# Shaping a nanobody against a BON domain-containing protein

Our target is a BON domain-containing protein from Paraburkholderia: MNLRNKALTGVFAVLLSSSVLAQTAAPAAPTKEQVHAQMKADKAANKAFSKTVWQAVYKTKGLEDTDIAVFSEARTGKVILAGMIMDASQEQIAQDAAAKVPGVQSVTSKLTVYEAH

Our starting nanobody, numbered sequentially along its chain, is: EVQLVESGGGVVQPGGSLRLSCAASGFTISRNGMLWYRQAAGIERELIARIARSGSTYYVDSVKGRFTISRDNSENTMYLQMNSLRAEDTGLYYCAKFHANGETREPDFIWGQGTLVTVSS

A model of the two together, with the target as the first chain:
Amino acid sequence: MNLRNKALTGVFAVLLSSSVLAQTAAPAAPTKEQVHAQMKADKAANKAFSKTVWQAVYKTKGLEDTDIAVFSEARTGKVILAGMIMDASQEQIAQDAAAKVPGVQSVTSKLTVYEAH
Amino acid sequence: EVQLVESGGGVVQPGGSLRLSCAASGFTISRNGMLWYRQAAGIERELIARIARSGSTYYVDSVKGRFTISRDNSENTMYLQMNSLRAEDTGLYYCAKFHANGETREPDFIWGQGTLVTVSS
Repeated sequence: MNLRNKALTGVFAVLLSSSVLAQTAAPAAPTKEQVHAQMKADKAANKAFSKTVWQAVYKTKGLEDTDIAVFSEARTGKVILAGMIMDASQEQIAQDAAAKVPGVQSVTSKLTVYEAH
Repeated sequence: EVQLVESGGGVVQPGGSLRLSCAASGFTISRNGMLWYRQAAGIERELIARIARSGSTYYVDSVKGRFTISRDNSENTMYLQMNSLRAEDTGLYYCAKFHANGETREPDFIWGQGTLVTVSS
């Protein structure tokens, strides 16, 4: 439990023998290895969710000439679309495509139109 | 590791032709938008051509009709065919790949190191 590891010890109740638990008085704090592993798992979950949203966006007709990346937070369903589109109407098309993916709770657009410069 | 390596630059007379190549590794070129920029001395890099994942192409007016962007997906390589070259085409030519910056959550690019084109009159 990623958030619950901070309460490593509420173990509970056994409590019981508090003196036994006091012997493990450095308990509960996650190790560097445990923190690192949880951060890695969170990043992997976000990457997988972003890939799912990205695939839905890129399968959508009308977006084939865009460069859109997806950033997301799997735990909250927040999605950011970042990148370059060719026409302003494509922004809503991309947002709608992302919003239809199960688990998406909000979509923020950071899309801009390519400027011929 | 994503890498872009340009080649094909050189010295050419006005009216001549060159074909630039951009060999890509670490990603599939056909699944990404790809771009050519150029930089003349003392000027910022300027977009000159783009090929989208769909194959759609875009050119700035100064090169339209003279330059053709293309790609060979089997070689994972993008090309820029430059015809009817002019002195103002002189510069360092870069290929680029769209890259979304995860830290800023903004669009960005991965660049090659550039290949020099000199059109001497």

Nothing here is measured in a lab: every structure and every effect is a computer prediction.

## Round 1: Phe98Tyr

We begin in the binder's CDR3, where Phe98 rests against the target's Asp67, Ala69 and Gly83. With Phe98Tyr in place, predicted binding falls, so the starting design remains our parent sequence, the best so far. The variant has no reliable pose, and we can only guess that the added hydroxyl is awkward to bury.

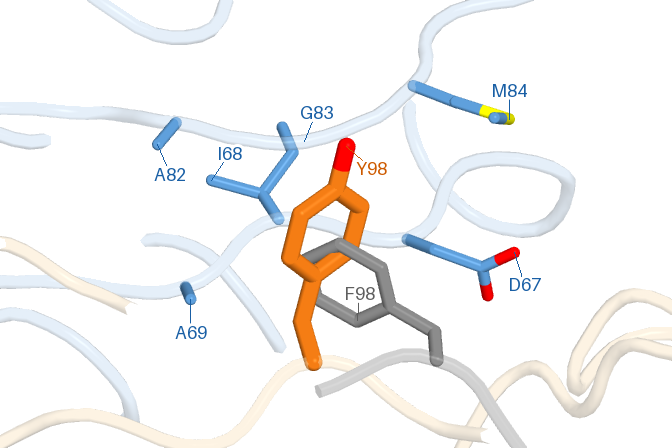
Phe98Tyr, with the old side chain gray, the new one orange, and target residues including Asp67, Ala69 and Gly83 blue. In every panel, a dashed line is a polar contact in that particular model; the description keeps to bonds found in a majority of the models.

## Round 2: Arg50Tyr

In CDR2, Arg50 forms a salt bridge with target Asp67, hydrogen-bonds to Tyr114 and the Asp65 backbone, and leans on Met86 and Tyr114. Variant Arg50Tyr behaves as a compromised binder in the prediction, and we set it aside. Its placement is too uncertain to give us contacts, but this parent sequence may depend on arginine's polar links.

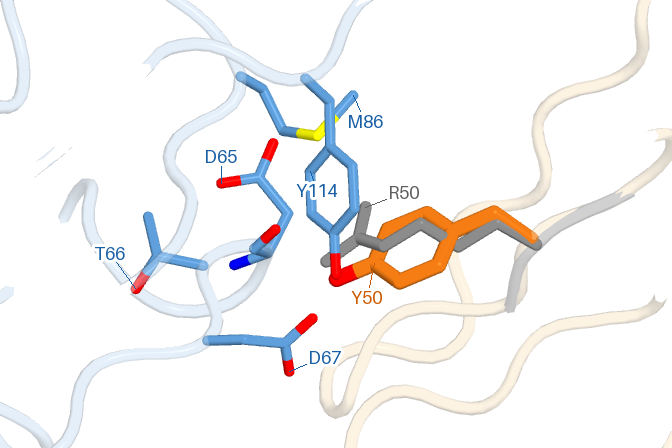
Arg50Tyr laid onto the earlier design's pose, near target Asp65, Asp67, Met86 and Tyr114.

## Round 3: Ser54Tyr

Further along CDR2, Ser54 sits against target Glu64. With Ser54Tyr applied, binding is expected to be reduced, and serine stays. Again there is no trustworthy pose to explain why, though a large ring may crowd the loop.

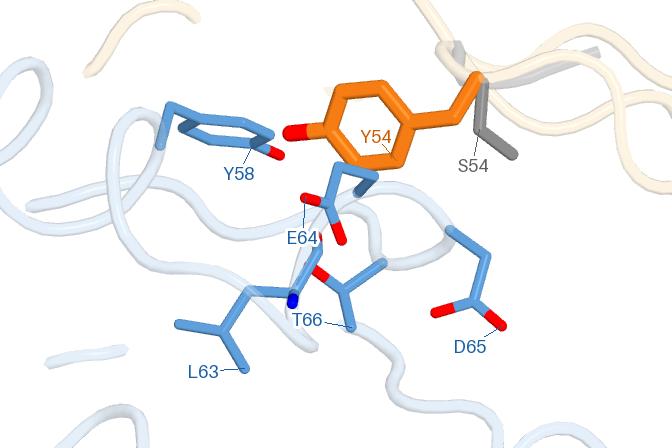
Ser54Tyr laid onto the earlier design's pose, near target Tyr58, Glu64 and Asp65.

## Round 4: Pro107Val

Back in CDR3, Pro107 contacts target Gly83. With Pro107Val introduced, the modelled affinity rises, and the mutation joins the parent sequence.

Valine lies against target Phe71 and Ala82. Elsewhere, binder Tyr58 picks up target Ala116, while binder Glu106 loses its salt bridge to target Lys110. A branched, nonpolar side chain plausibly covers these strands better, and removing proline may also relax the loop.

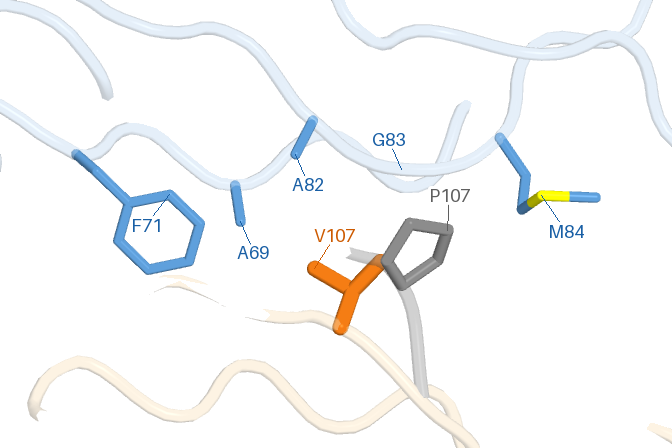
Pro107Val beside target Phe71, Ala82 and Gly83.

## Round 5: Gly102Tyr

Gly102, also in CDR3, only grazes target Phe71. When we evaluate Gly102Tyr, this binder is predicted to bind more strongly than the parent sequence, so we carry it forward.

The tyrosine now makes real contact with Phe71. Covering that hydrophobic ring probably outweighs what is lost: binder Arg50's hydrogen bond to target Tyr114, and binder Tyr58's contact with target Ala116.

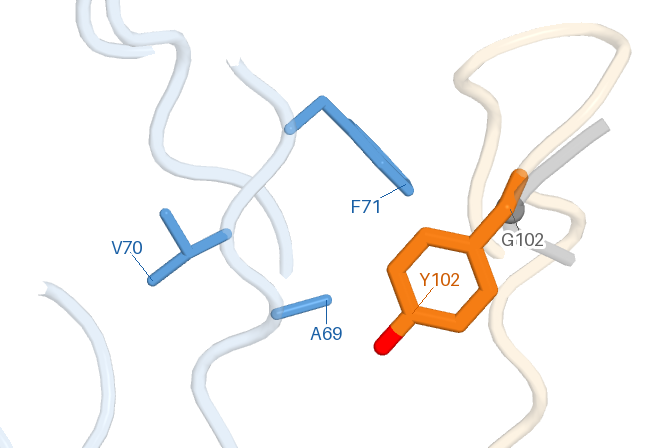
Gly102Tyr with target Ala69, Val70 and Phe71.

## Round 6: Ser54Arg

By now, binder Ser54 hydrogen-bonds to the backbone of target Glu64. Here's the takeaway for Ser54Arg: computed binding deteriorates, and we keep serine.

Arginine bonds instead to the backbone of the target's Tyr58, and touches both that residue and Glu64. So new contacts need not mean progress. Taken with the tyrosine result, this suggests that the position prefers something small.

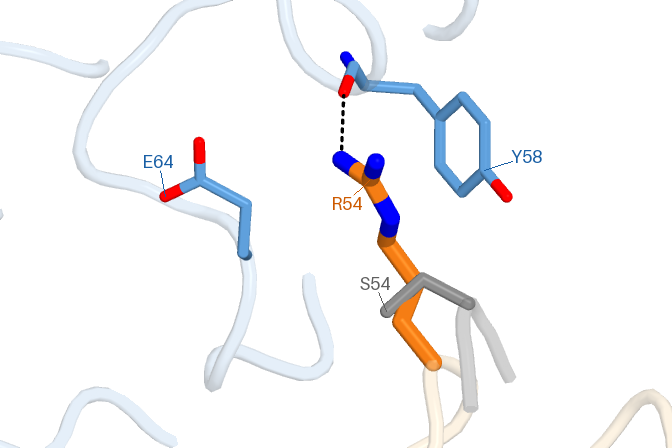
Ser54Arg beside target Tyr58 and Glu64.

## Round 7: Gly33Asn

Let's turn to CDR1, where Gly33 currently just brushes target Asp67. With Gly33Asn in place, predicted binding rises, and this becomes the parent sequence.

Asparagine nestles against target Asp65 and Asp67, hydrogen-bonding to Asp67 and the Thr66 backbone. Meanwhile, the bond to the target's Glu64 backbone passes from binder Ser54 to Arg53. A short amide can both donate and accept hydrogen bonds, which likely suits this acidic stretch and its accessible backbone.

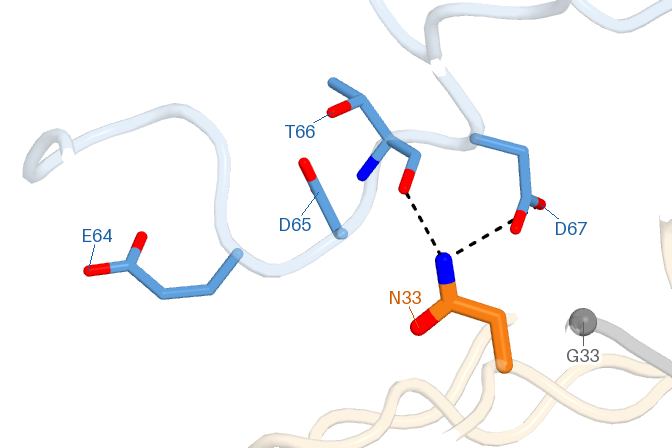
Gly33Asn with target Glu64, Asp65, Thr66 and Asp67.

## Round 8: Tyr102Met

We return to binder Tyr102, which lies on target Phe71. Variant Tyr102Met is modelled as roughly equivalent to the parent sequence, so tyrosine remains. Methionine reaches the same ring. What seems to matter is nonpolar surface over Phe71, whether or not that surface is aromatic.

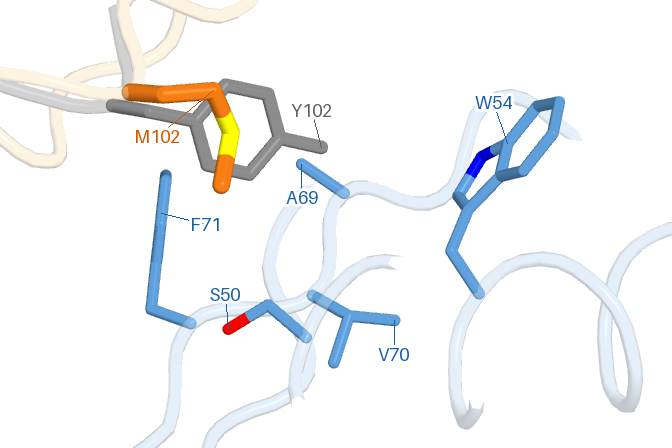
Tyr102Met near target Trp54, Val70 and Phe71.

## Round 9: Phe98Thr

Binder Phe98 still spans target Asp67, Ala69 and Gly83. With Phe98Thr applied, binding is predicted to be reduced, and we retain the ring.

Threonine keeps only Asp67. Binder Val107 and Phe109 gain contacts with target Gly83 and Met84, respectively, but binder Arg53 loses its hold on target Tyr58 and the Glu64 and Thr66 backbones. Threonine is probably too short to fill the space over the strands.

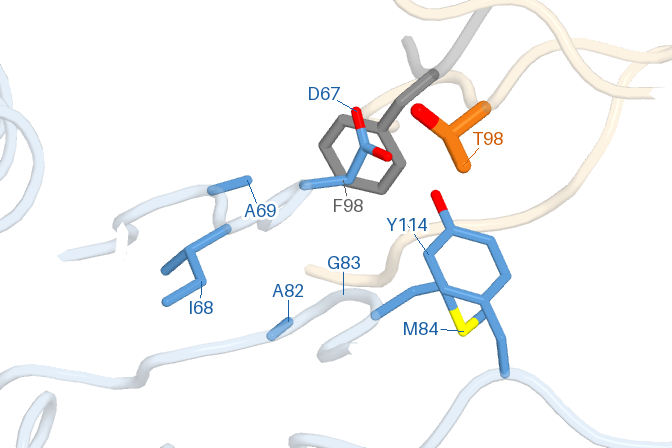
Phe98Thr with target Asp67, Ala69, Gly83 and Met84.

## Round 10: Arg105Pro

In CDR3, Arg105 lies along target Phe71 and hydrogen-bonds to the Ser72 backbone. With Arg105Pro introduced, the computed affinity falls sharply, and the parent sequence stands.

Proline still touches Phe71 and adds target Ile80, but the hydrogen bond is gone. Proline has no donor to offer and also restricts the backbone; either could contribute to so large a drop.

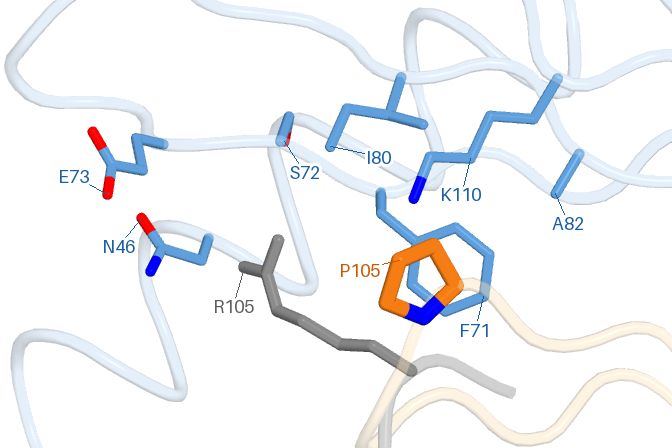
Arg105Pro near target Phe71, Ser72 and Ile80.

## Round 11: Arg50Tyr

Now we meet an earlier mutation in a different background. Binder Arg50 pairs with target Asp67, bonds to the Asp65 backbone, and contacts Asp65, Met86 and Tyr114. Evaluated here, Arg50Tyr is predicted to bind about as strongly as the parent sequence, which we leave unchanged.

Tyrosine preserves those contacts, with a hydrogen bond to Asp67 replacing the salt bridge, although binder Arg53 loses its bond to the target's Thr66 backbone. Why the difference from round 2? Perhaps the mutations kept since then together make the charge dispensable.

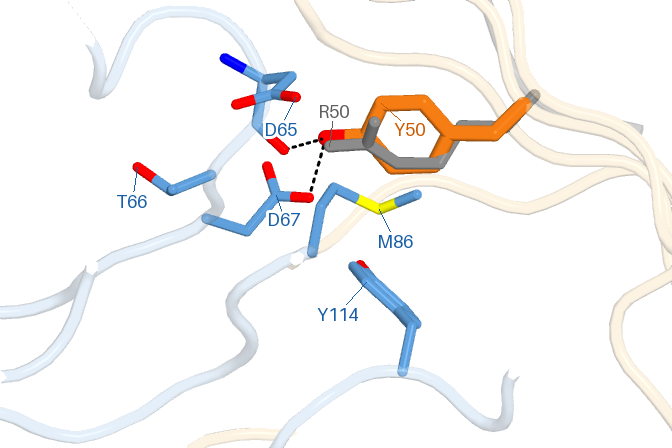
Arg50Tyr with target Asp65, Asp67, Met86 and Tyr114.

## Round 12: Phe98Ala

Next, alanine replaces binder Phe98, the ring over target Asp67, Ala69 and Gly83. The takeaway for Phe98Ala is that modelled binding deteriorates, so phenylalanine stays.

Alanine reaches only Asp67. Binder Val107 trades target Phe71 for Gly83, and binder Arg50 loses its Asp67 salt bridge and Tyr114 contact. Binder Tyr58 and Phe109 gain target Ala116 and Met84, apparently without compensating. The ring may both fill space and hold its neighbours in position.

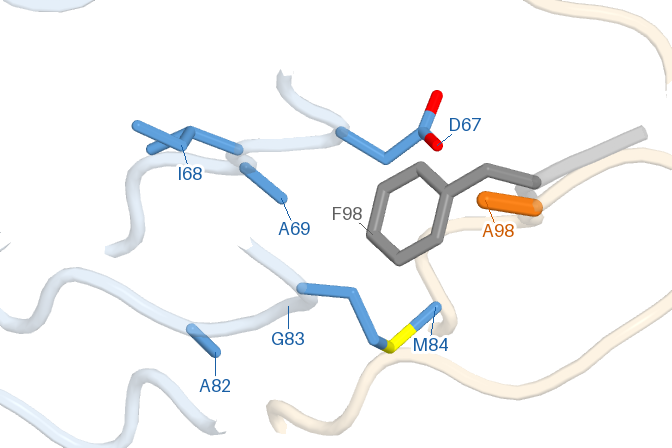
Phe98Ala beside target Asp67, Ala69, Gly83 and Met84.

## Round 13: Ala52Gly

In CDR2, Ala52 rests on target Asp65. With Ala52Gly in place, predicted binding rises, and glycine enters the parent sequence.

Glycine itself hardly meets Asp65, but consider its neighbours. The backbones of binder Arg53 and Ser54 now hydrogen-bond to that aspartate, and binder Asn33 bonds to its backbone, though Arg53 lets go of target Tyr58. Removing a methyl group seems to let the loop close around the carboxylate.

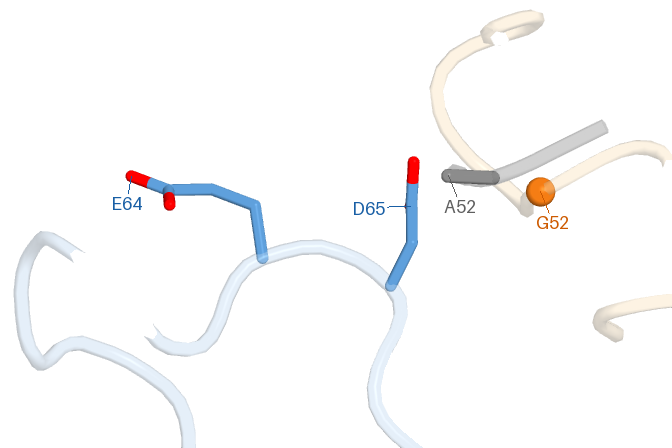
Ala52Gly with target Glu64 and Asp65.

## Round 14: Ser56Glu

Ser56, also in CDR2, makes only glancing contact with target Asp65. With Ser56Glu applied, binding is expected to be roughly maintained, and we stay with serine. Glutamate is similarly peripheral, while binder Arg53 gains a contact with Asp65. The added negative charge presumably has room to face solvent.

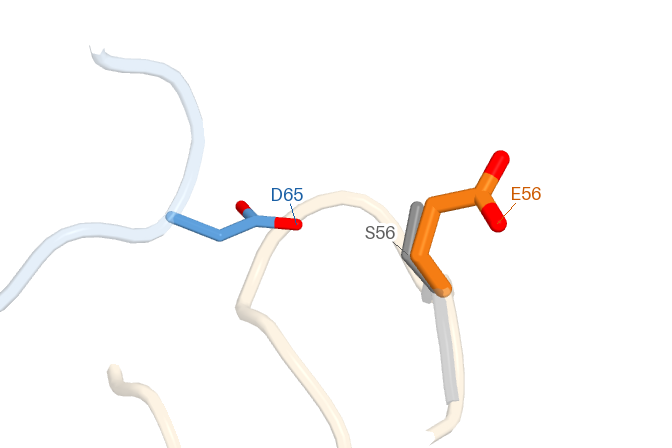
Ser56Glu near target Asp65.

## Round 15: Asn33Tyr

Binder Asn33 now sits against target Asp65 and Asp67, bonding to Asp67 and the backbones of Asp65 and Thr66. With Asn33Tyr introduced, the predicted affinity falls steeply, and we keep asparagine.

Tyrosine merely rests on Asp67. Binder Arg53 and Ser54 lose their backbone bonds to Asp65, and Arg53 also releases Thr66. Elsewhere, binder Ala100 meets target Phe71, and binder Glu103 forms a salt bridge with target Lys43. The bulky ring likely disrupts a polar network that these gains cannot replace.

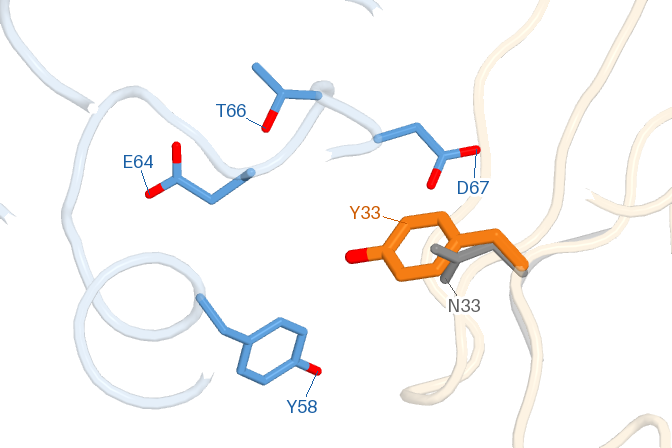
Asn33Tyr, with the old binder laid onto the new pose, near target Glu64, Thr66 and Asp67.

## Round 16: Gly52Tyr

Binder Gly52 scarcely reaches target Asp65. When we evaluate Gly52Tyr, this binder is predicted to bind far more weakly than the parent sequence, so glycine remains.

Tyrosine does contact Asp65, but binder Asn33 loses both its packing and its hydrogen bond there, and binder Arg53 loses its backbone bond to the same residue. Glycine outranks both alanine and tyrosine, which suggests that this position serves best by leaving room.

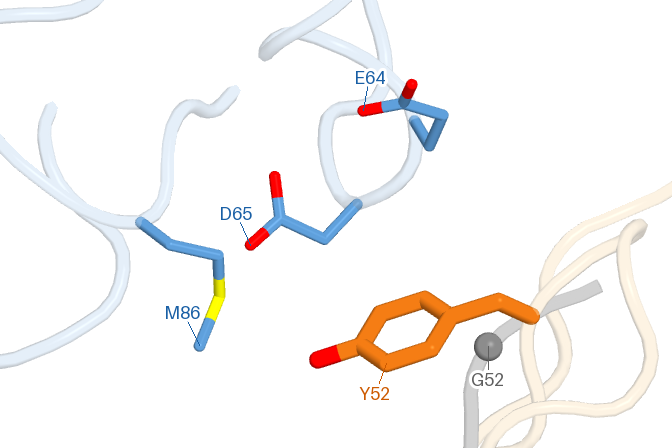
Gly52Tyr with target Glu64, Asp65 and Met86.

## What this target wants

The best design overall carries Gly33Asn, Ala52Gly, Gly102Tyr and Pro107Val. Its interface is confidently modelled, and it is predicted to bind far better than the start. Here is its sequence: EVQLVESGGGVVQPGGSLRLSCAASGFTISRNNMLWYRQAAGIERELIARIGRSGSTYYVDSVKGRFTISRDNSENTMYLQMNSLRAEDTGLYYCAKFHANYETREVDFIWGQGTLVTVSS

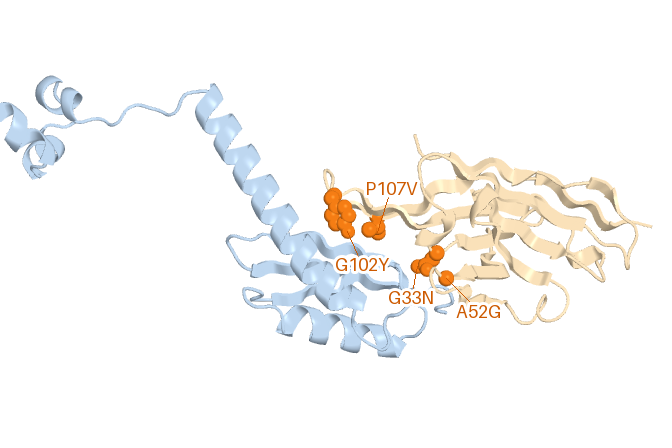
The whole final complex, with the target pale blue, the binder pale orange, and side chains that differ from the start as orange spheres.

Think of the site as having a polar side and a nonpolar side. At the target's acidic stretch, Asp65 to Asp67, the predictions favor a close hydrogen-bond network: asparagine at binder position 33, glycine at 52 and a small serine at 54, with the backbones of 53 and 54 engaging Asp65. Binder Arg50 supplies a complementary charge, though tyrosine matches it in a later background.

Over the target's strands, the predictions favor hydrophobic cover. Binder Phe98 spans Ala69, Gly83 and Met84, while Val107 and a sizeable side chain at 102, tyrosine or methionine, surround target Phe71. Binder Arg105 joins them and bonds to the target's Ser72 backbone. Binder Leu35, Leu47 and Phe109 contact target Tyr114, but we have not varied them.

Finally, the predictions favor avoiding bulky replacements at binder positions 33, 52 and 54, proline at 105 or 107, and either a smaller side chain or an added hydroxyl at 98.